The starting design is a 94-residue helical minibinder directed at a serine/threonine protein kinase from Mycobacteriaceae, whose sequence here may cover just one domain.

Target sequence: MALPGAAATPPTVPTDSQGYVESPARCGPGQSAVVLGRTALSLVAICGDGRGHYEYRGIRLSDRAVLVLPARKMANGCFGASSDAVDYTVSERKLLLSTGLRVLRDETMTEFLDYRVAAPVTKLSADDHVR

Starting binder sequence: MPPPSRLERYLARFYREHQRLARAGLRPDPLVAGRVAHNIVHLIEKEPYVDTGRLRRRMRLALGALREILRQIDDPGARRDIREAIRELERVLA

Backbone model:
Amino acid sequence: MALPGAAATPPTVPTDSQGYVESPARCGPGQSAVVLGRTALSLVAICGDGRGHYEYRGIRLSDRAVLVLPARKMANGCFGASSDAVDYTVSERKLLLSTGLRVLRDETMTEFLDYRVAAPVTKLSADDHVR
Amino acid sequence: MPPPSRLERYLARFYREHQRLARAGLRPDPLVAGRVAHNIVHLIEKEPYVDTGRLRRRMRLALGALREILRQIDDPGARRDIREAIRELERVLA
């Protein structure tokens, strides 16, 4: 059973075309939000400039520490960003941190919004429909 | 002797973790394997590095590891990314 797209849980914080309105994860000037996500430990945004350049903005919820990295779109539709030793992977279902092939953290998305989805898909649990 | 490039450091970490999984009899997560393969291609095509004998040795090791992983992974997207990384390494090492 899958609810496609961003029909899951609405964010608790107001959002607009640049993402979170009152957050260090808000996208910068000349950027638009592409994906917003929340896990138990993190708030993340993928920001794009409409020209194929992307940026990862991650916030650790416990202390609001901010990490901003260049990001790239992967063939499967996920986004990747890297520091020297750690790869960050953003998908609809998780925020995954890895080094080499070793998983360092695997955080489940509890909220997400995908701006690439043009319209709500019927679908799933909160949305009453049979799917 | 130049310091290791980002590509060289990335390949070294990849190979070390591949050996760890192989010794434990474990397969890599397909999302992670595809991510690594994608990033290897990016580092070769878009980031600076010095083509030293040390780096070429790391590339040969990484190539062997990717071939092994390709035999273990069923996910089509990951397999496509891994094949592209293999192809790119073969091209540079030729």

Every structure and every effect on binding described here is computed, not measured.

The binder lays its first two helices against the target's strands and the loops between them. Binder F14 and L21 in helix 1, P28 in the following loop and V32 in helix 2 gather around L101, a loop residue of the target. Binder L31 and V32 rest on target L96, and binder E17 forms a salt bridge with target R102. The other side of the interface is more polar: binder Y10 and R35 both reach target D87, while binder N39 and H42 hydrogen-bond to target R72. Each mutant adds one substitution to the best design so far, and only improvements are carried forward.

The E17M mutant, set against the starting design, is predicted to be a weaker binder. In helix 1, glutamate lies along target G100, L101 and R102 and pairs its negative charge with that arginine. Methionine covers the same residues but is neutral. Since the packing survives, the missing salt bridge is the likely cost, and E17 stays.

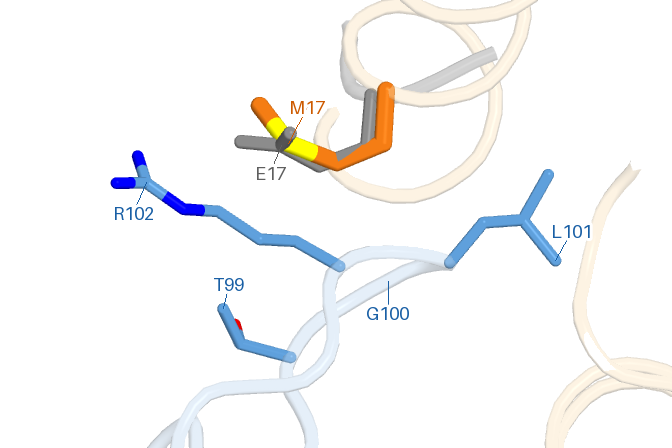
Binder E17M beside target T99, G100, L101 and R102, with the old side chain in gray, the new one in orange and the target's residues in blue. Each close-up shows one of several predicted models, with close polar atoms joined by dashes; the description keeps to bonds found in a majority of the models.

For R9Q, also in helix 1, the prediction is essentially no change in binding. Neither arginine nor glutamine holds a lasting contact with the target in this design, so removing the charge appears to take nothing from the interface. The binder keeps R9.

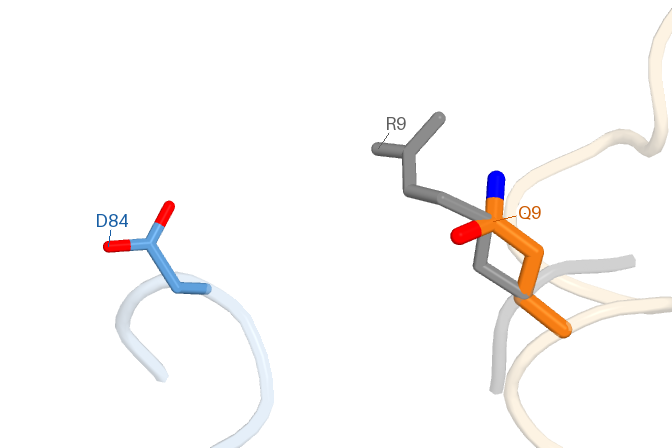
Binder R9Q, shown with target D84.

What Y10K does is boost predicted binding. The helix 1 tyrosine leans on target D87 and hydrogen-bonds to it. A lysine might be expected to pair with that aspartate, but here it settles on no target residue. Elsewhere, binder V36 comes into contact with target G100. A positive charge in the vicinity of an acidic residue may help, though the contacts do not really explain the gain. Y10K becomes the best design so far.

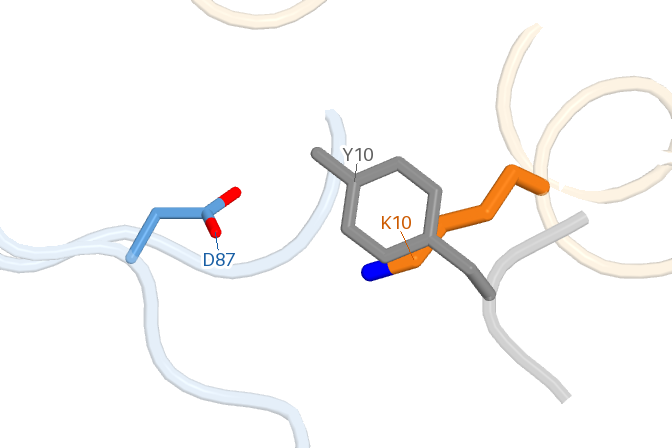
Binder Y10K, shown with target D87.

Compared with the Y10K design, the G34Y mutant is expected to bind more weakly. Glycine in helix 2 only grazes target M74. Tyrosine lies against target M74 and N76, hydrogen-bonding to the backbone of A75 and N76 and to the N76 side chain. However, binder D29 loses its salt bridge to target K94, binder H38 its packing against target R72, and binder R80 its contact with target A75. The ring probably makes room for itself by shifting the binder, which shows why new contacts must be weighed against losses elsewhere. G34 is retained.

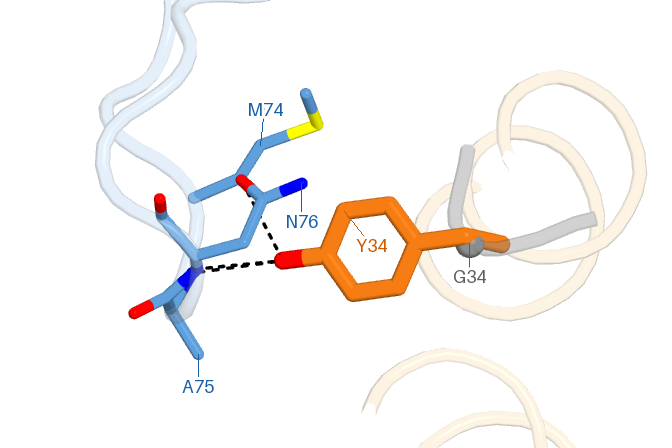
Binder G34Y with target M74, A75 and N76.

Take A78V, in helix 4: the prediction is enhanced binding. Alanine has no regular partner on the target, and the larger valine just brushes the loop residue N76. Alongside this, binder D81 comes to rest on target N76, and binder R13 gains a hydrogen bond to the backbone of target T99. The benefit may come from a subtle reseating of the binder more than from the valine's own contact. The best design so far is now Y10K/A78V.

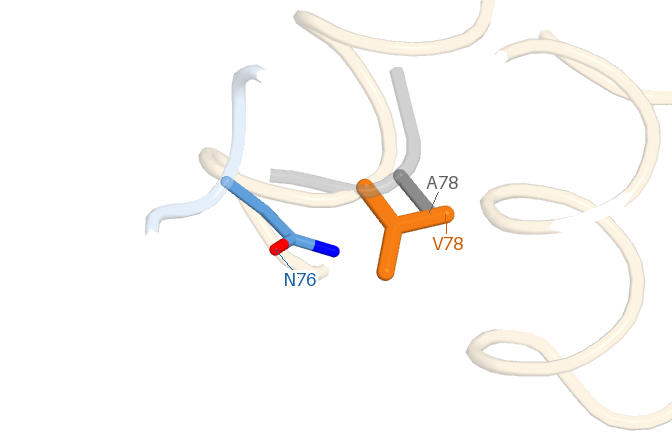
Binder A78V, shown with target N76.

The effect of L31Q is to reduce predicted binding sharply. This helix 2 leucine sits across target T89, K94 and L96, where it can cover the nonpolar parts of their side chains. Glutamine still meets T89 and L96 but lets go of K94, and the contacts that binder R13 and D81 gained with A78V disappear. New packing against target G100 and L101 does not compensate. In this pose, a polar amide probably gives up contact with water without finding a hydrogen bond in return. Leucine stays.

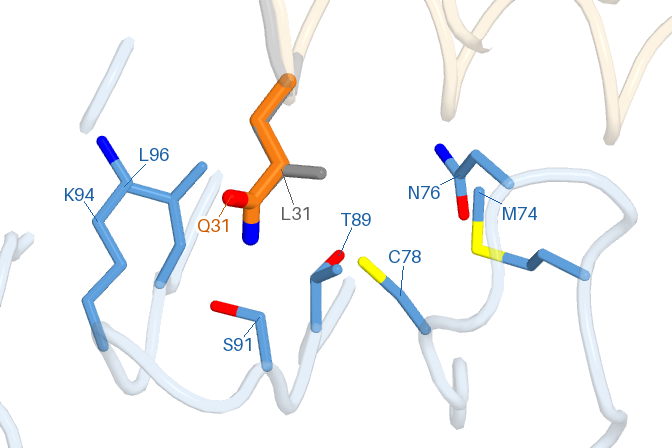
Binder L31Q among target M74, N76, C78, T89, S91, K94 and L96.

The R35M mutant, set against Y10K/A78V, is computed to be a roughly equivalent binder. From helix 2, arginine contacts target M74 and G80, forms a salt bridge with D87, and hydrogen-bonds to S82, T89 and the backbone of A81 and Y88. It also sits near the like charge of target R72. Methionine simply packs against target M74, G80, A81 and D87, while binder K10 takes over the salt bridge. Giving up so much polar bonding at no clear cost suggests that repulsion offsets some of the arginine's value. The substitution is not kept.

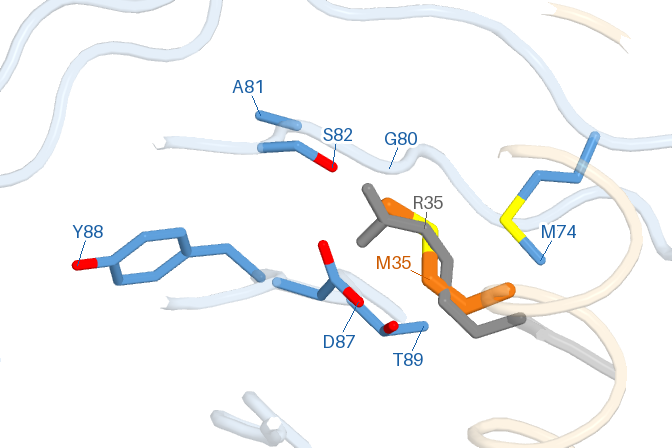
Binder R35M with target M74, G80, A81, S82, D87, Y88 and T89.

For V32M, the prediction is a large drop in binding. The helix 2 valine fits against target L96, S98 and L101. Methionine keeps those neighbors and extends to target R102 and V103, while binder L31 picks up target C78 and binder R13 loses its bond to the target T99 backbone. The site seems to suit a short, branched side chain, with a longer one disturbing the fit even as it touches more of the target. V32 remains.

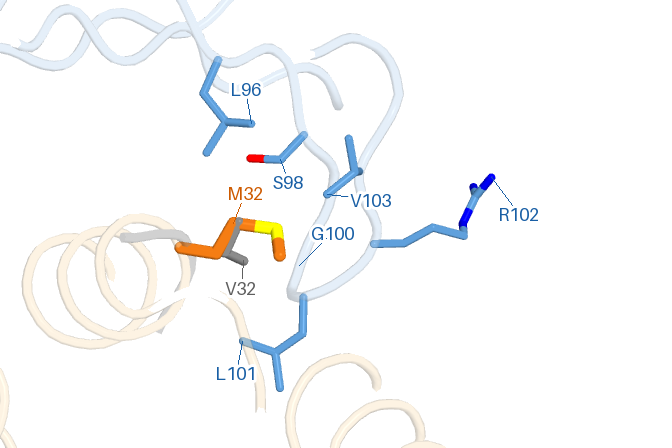
Binder V32M with target L96, S98, G100, L101, R102 and V103.

What L31H does is greatly weaken modelled binding. Histidine leaves the leucine's place on target T89, K94 and L96 and lies against C78. Binder D29 loses its salt bridge to target K94, and binder R13 and E17 lose hydrogen bonds to the target backbone, although binder K10 pairs with target D87. As with glutamine, a more polar side chain seems a poor replacement where leucine is closely packed. This mutant is dropped.

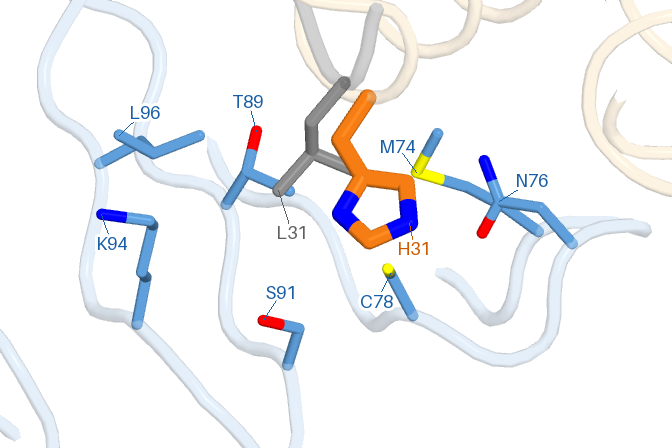
Binder L31H among target M74, N76, C78, T89, S91, K94 and L96.

Against the best design so far, the R35Q mutant is predicted to bind about equally well. Glutamine preserves the packing against target M74 and G80 and the hydrogen bond to the Y88 backbone, but gives up the arginine's other polar contacts. Binder K10 again pairs with target D87, and binder R6 with target D84, while the bridge from binder D29 to target K94 is lost. Gains and losses plausibly cancel, and the design is left as it is.

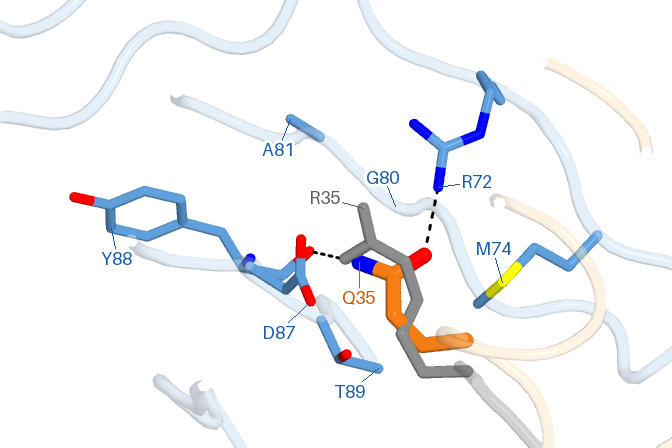
Binder R35Q with target R72, M74, G80, A81, D87, Y88 and T89.

Consider H18Y, in helix 1: it is predicted to do little to binding. Both histidine and tyrosine merely skim target L101, so the bigger ring apparently adds no useful packing. Binder R13 moves near the like charge of target R102, with no evident penalty. H18 stays.

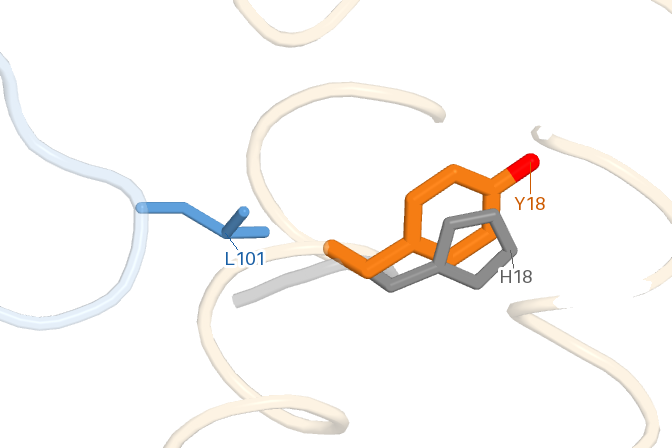
Binder H18Y, shown with target L101.

The effect of D29Y is a severe loss of predicted binding. Aspartate, in the loop before helix 2, forms a salt bridge with target K94 and rests on V103, although it also lies near the acidic target D106. The mutant cannot be placed reliably on the target, so the tyrosine's contacts are unknown. Lost charge and added bulk may both matter, but the salt bridge alone is unlikely to explain the result, since R35M and R35Q lose it without a net cost. D29 is retained.

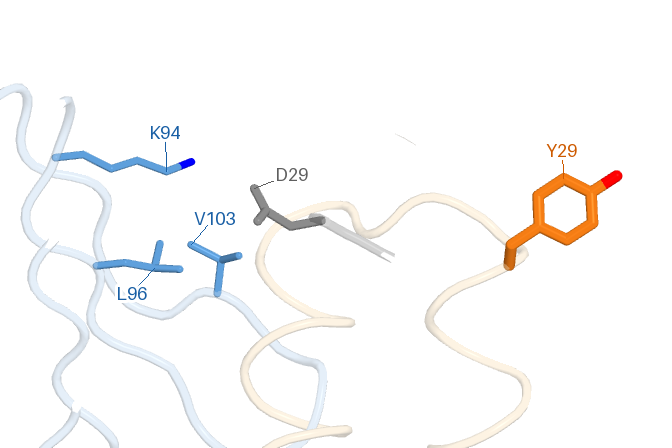
Binder D29Y laid onto the earlier design's pose, with target K94, L96 and V103.

The R35N mutant, set against Y10K/A78V, is predicted to be a stronger binder. Asparagine keeps the arginine's contact with target M74 and its hydrogen bonds to T89 and the Y88 backbone. It also hydrogen-bonds to target R72, turning a like-charged neighbor into a partner. In helix 1, binder R9 and K10 form salt bridges with target D84 and D87 respectively, and binder R13 shifts from target T99 to the D84 backbone.

Methionine and glutamine also remove the charge and let binder K10 reach target D87, so those changes seem insufficient by themselves. A reasonable inference is that the shorter amide has the geometry to engage target R72 and T89 together. The best design so far becomes Y10K/R35N/A78V.

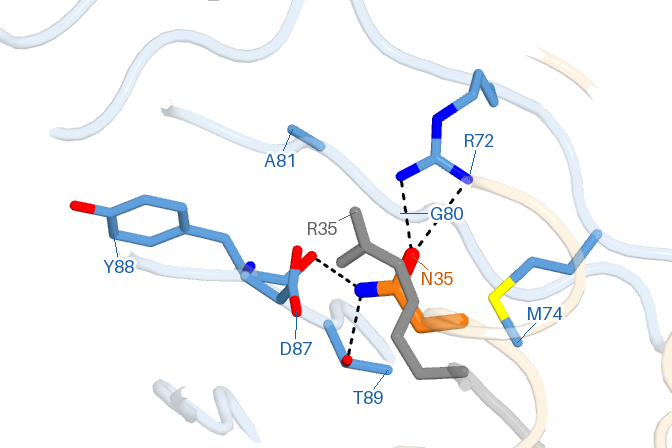
Binder R35N with target R72, M74, G80, A81, D87, Y88 and T89.

For I69F, in helix 3, the computed outcome is about the same binding. Isoleucine only just reaches target L101, whereas phenylalanine makes fuller contact. That leucine is already surrounded by binder side chains, which may leave little to gain from another. The substitution is not carried forward.

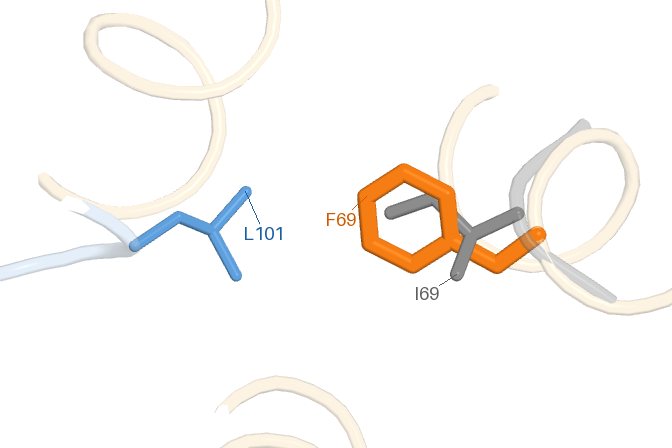
Binder I69F, shown with target L101.

What I69T does is leave predicted binding much as it was. The smaller, polar threonine gives up even the isoleucine's glancing contact with target L101. With both a larger and a smaller residue tolerated, this position looks peripheral to the interface. I69 stays.

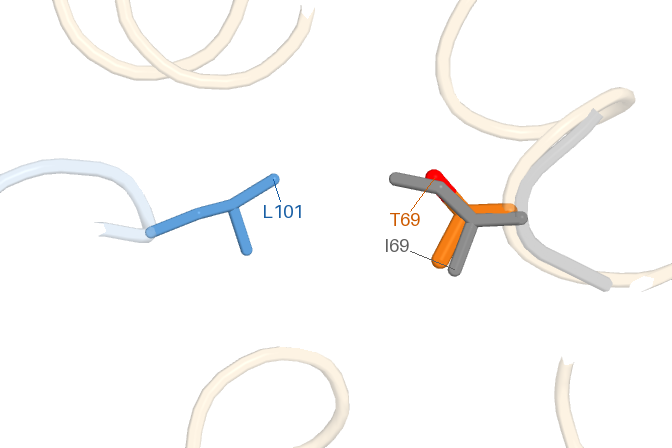
Binder I69T, shown with target L101.

The A33M mutant is expected to be on a par with the best design so far. At this helix 2 position, alanine and methionine alike make only marginal contact with target L101, so the extra length presumably points elsewhere. Binder L31 settles more firmly on target L96, to no clear benefit, and A33 is kept.

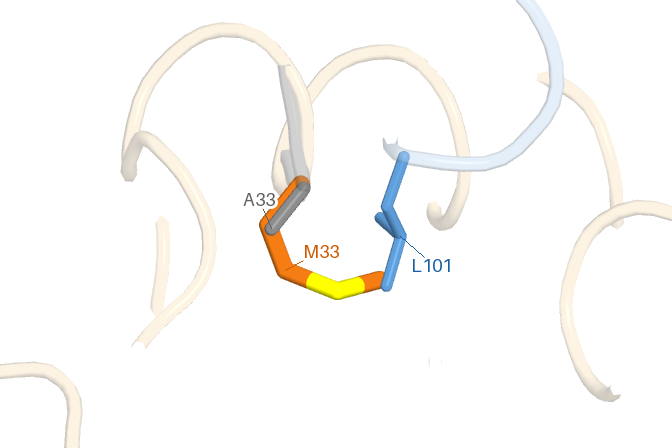
Binder A33M, shown with target L101.

Take D81W, in helix 4: the prediction is reduced binding. Aspartate now sits against target A75 and hydrogen-bonds to its backbone. Tryptophan, for all its size, only grazes target M74 and A75, and a new salt bridge from binder R13 to target D84 does not make up the difference. An exposed loop backbone probably suits a small hydrogen-bond acceptor better than a bulky ring. D81 remains.

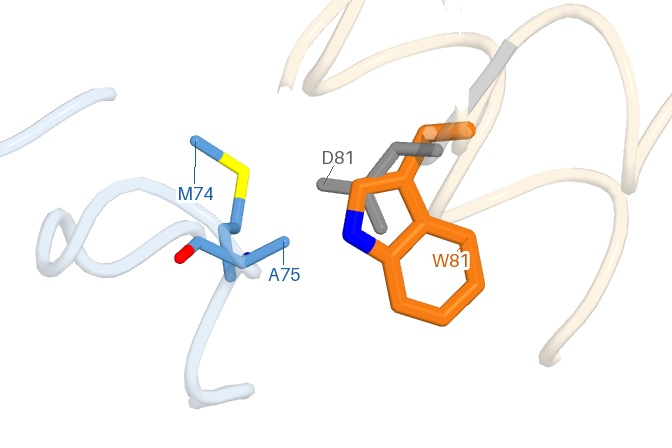
Binder D81W with target M74 and A75.

Made in Y10K/R35N/A78V, L31Q leaves predicted binding about where it was. In this design leucine has only light contact with target M74, N76, C78, T89, S91 and L96. Glutamine exchanges that for a hydrogen bond to target N76, and binder R13 pairs with target D84. The same substitution is very costly when arginine occupies binder position 35. The likely difference is that leucine now has less packing to lose and the amide finds a partner, a reminder that a substitution's effect depends on the design that receives it. With no gain, L31 stays.

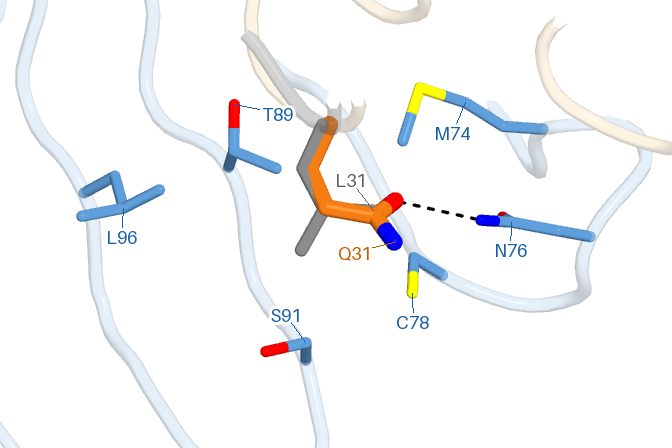
Binder L31Q among target M74, N76, C78, T89, S91 and L96.

The best design overall is Y10K/R35N/A78V. It is predicted to bind far better than the starting design, and its interface is modelled with confidence.

Final binder sequence: MPPPSRLERKLARFYREHQRLARAGLRPDPLVAGNVAHNIVHLIEKEPYVDTGRLRRRMRLALGALREILRQIDDPGVRRDIREAIRELERVLA

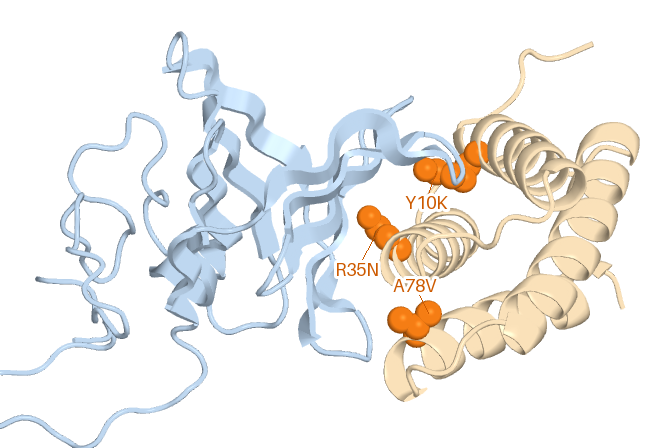
The whole final complex, with the target in pale blue, the binder in pale orange and the Y10K/R35N/A78V side chains as orange spheres.

Against this target, the predictions favor a close nonpolar fit around target L101, supplied by binder F14, L21, P28 and V32. Of these only position 32 is varied, and compact valine does much better there than methionine. Acidic residues are preferred on the flanks of this patch: glutamate at binder 17, opposite target R102, and aspartate over tyrosine at binder 29. Extra bulk at binder 18, 33 or 69 brings no predicted benefit.

On the polar side, the predictions favor a short, neutral amide at binder 35 that can bond to target R72, T89 and the Y88 backbone, with binder H38, N39 and H42 also lining R72. Lysine is preferred to tyrosine at binder 10, and in the final design binder R9 and K10 meet the acidic target D84 and D87. Near the target loop at A75 and N76, modest size does best: valine at binder 78, aspartate at 81 and glycine at 34.

The substitutions to avoid, by these predictions, are large aromatics at binder 29, 34 and 81, a longer side chain at 32, loss of the charge at 17, and a polar residue at 31 wherever its leucine is firmly seated on target T89 and L96.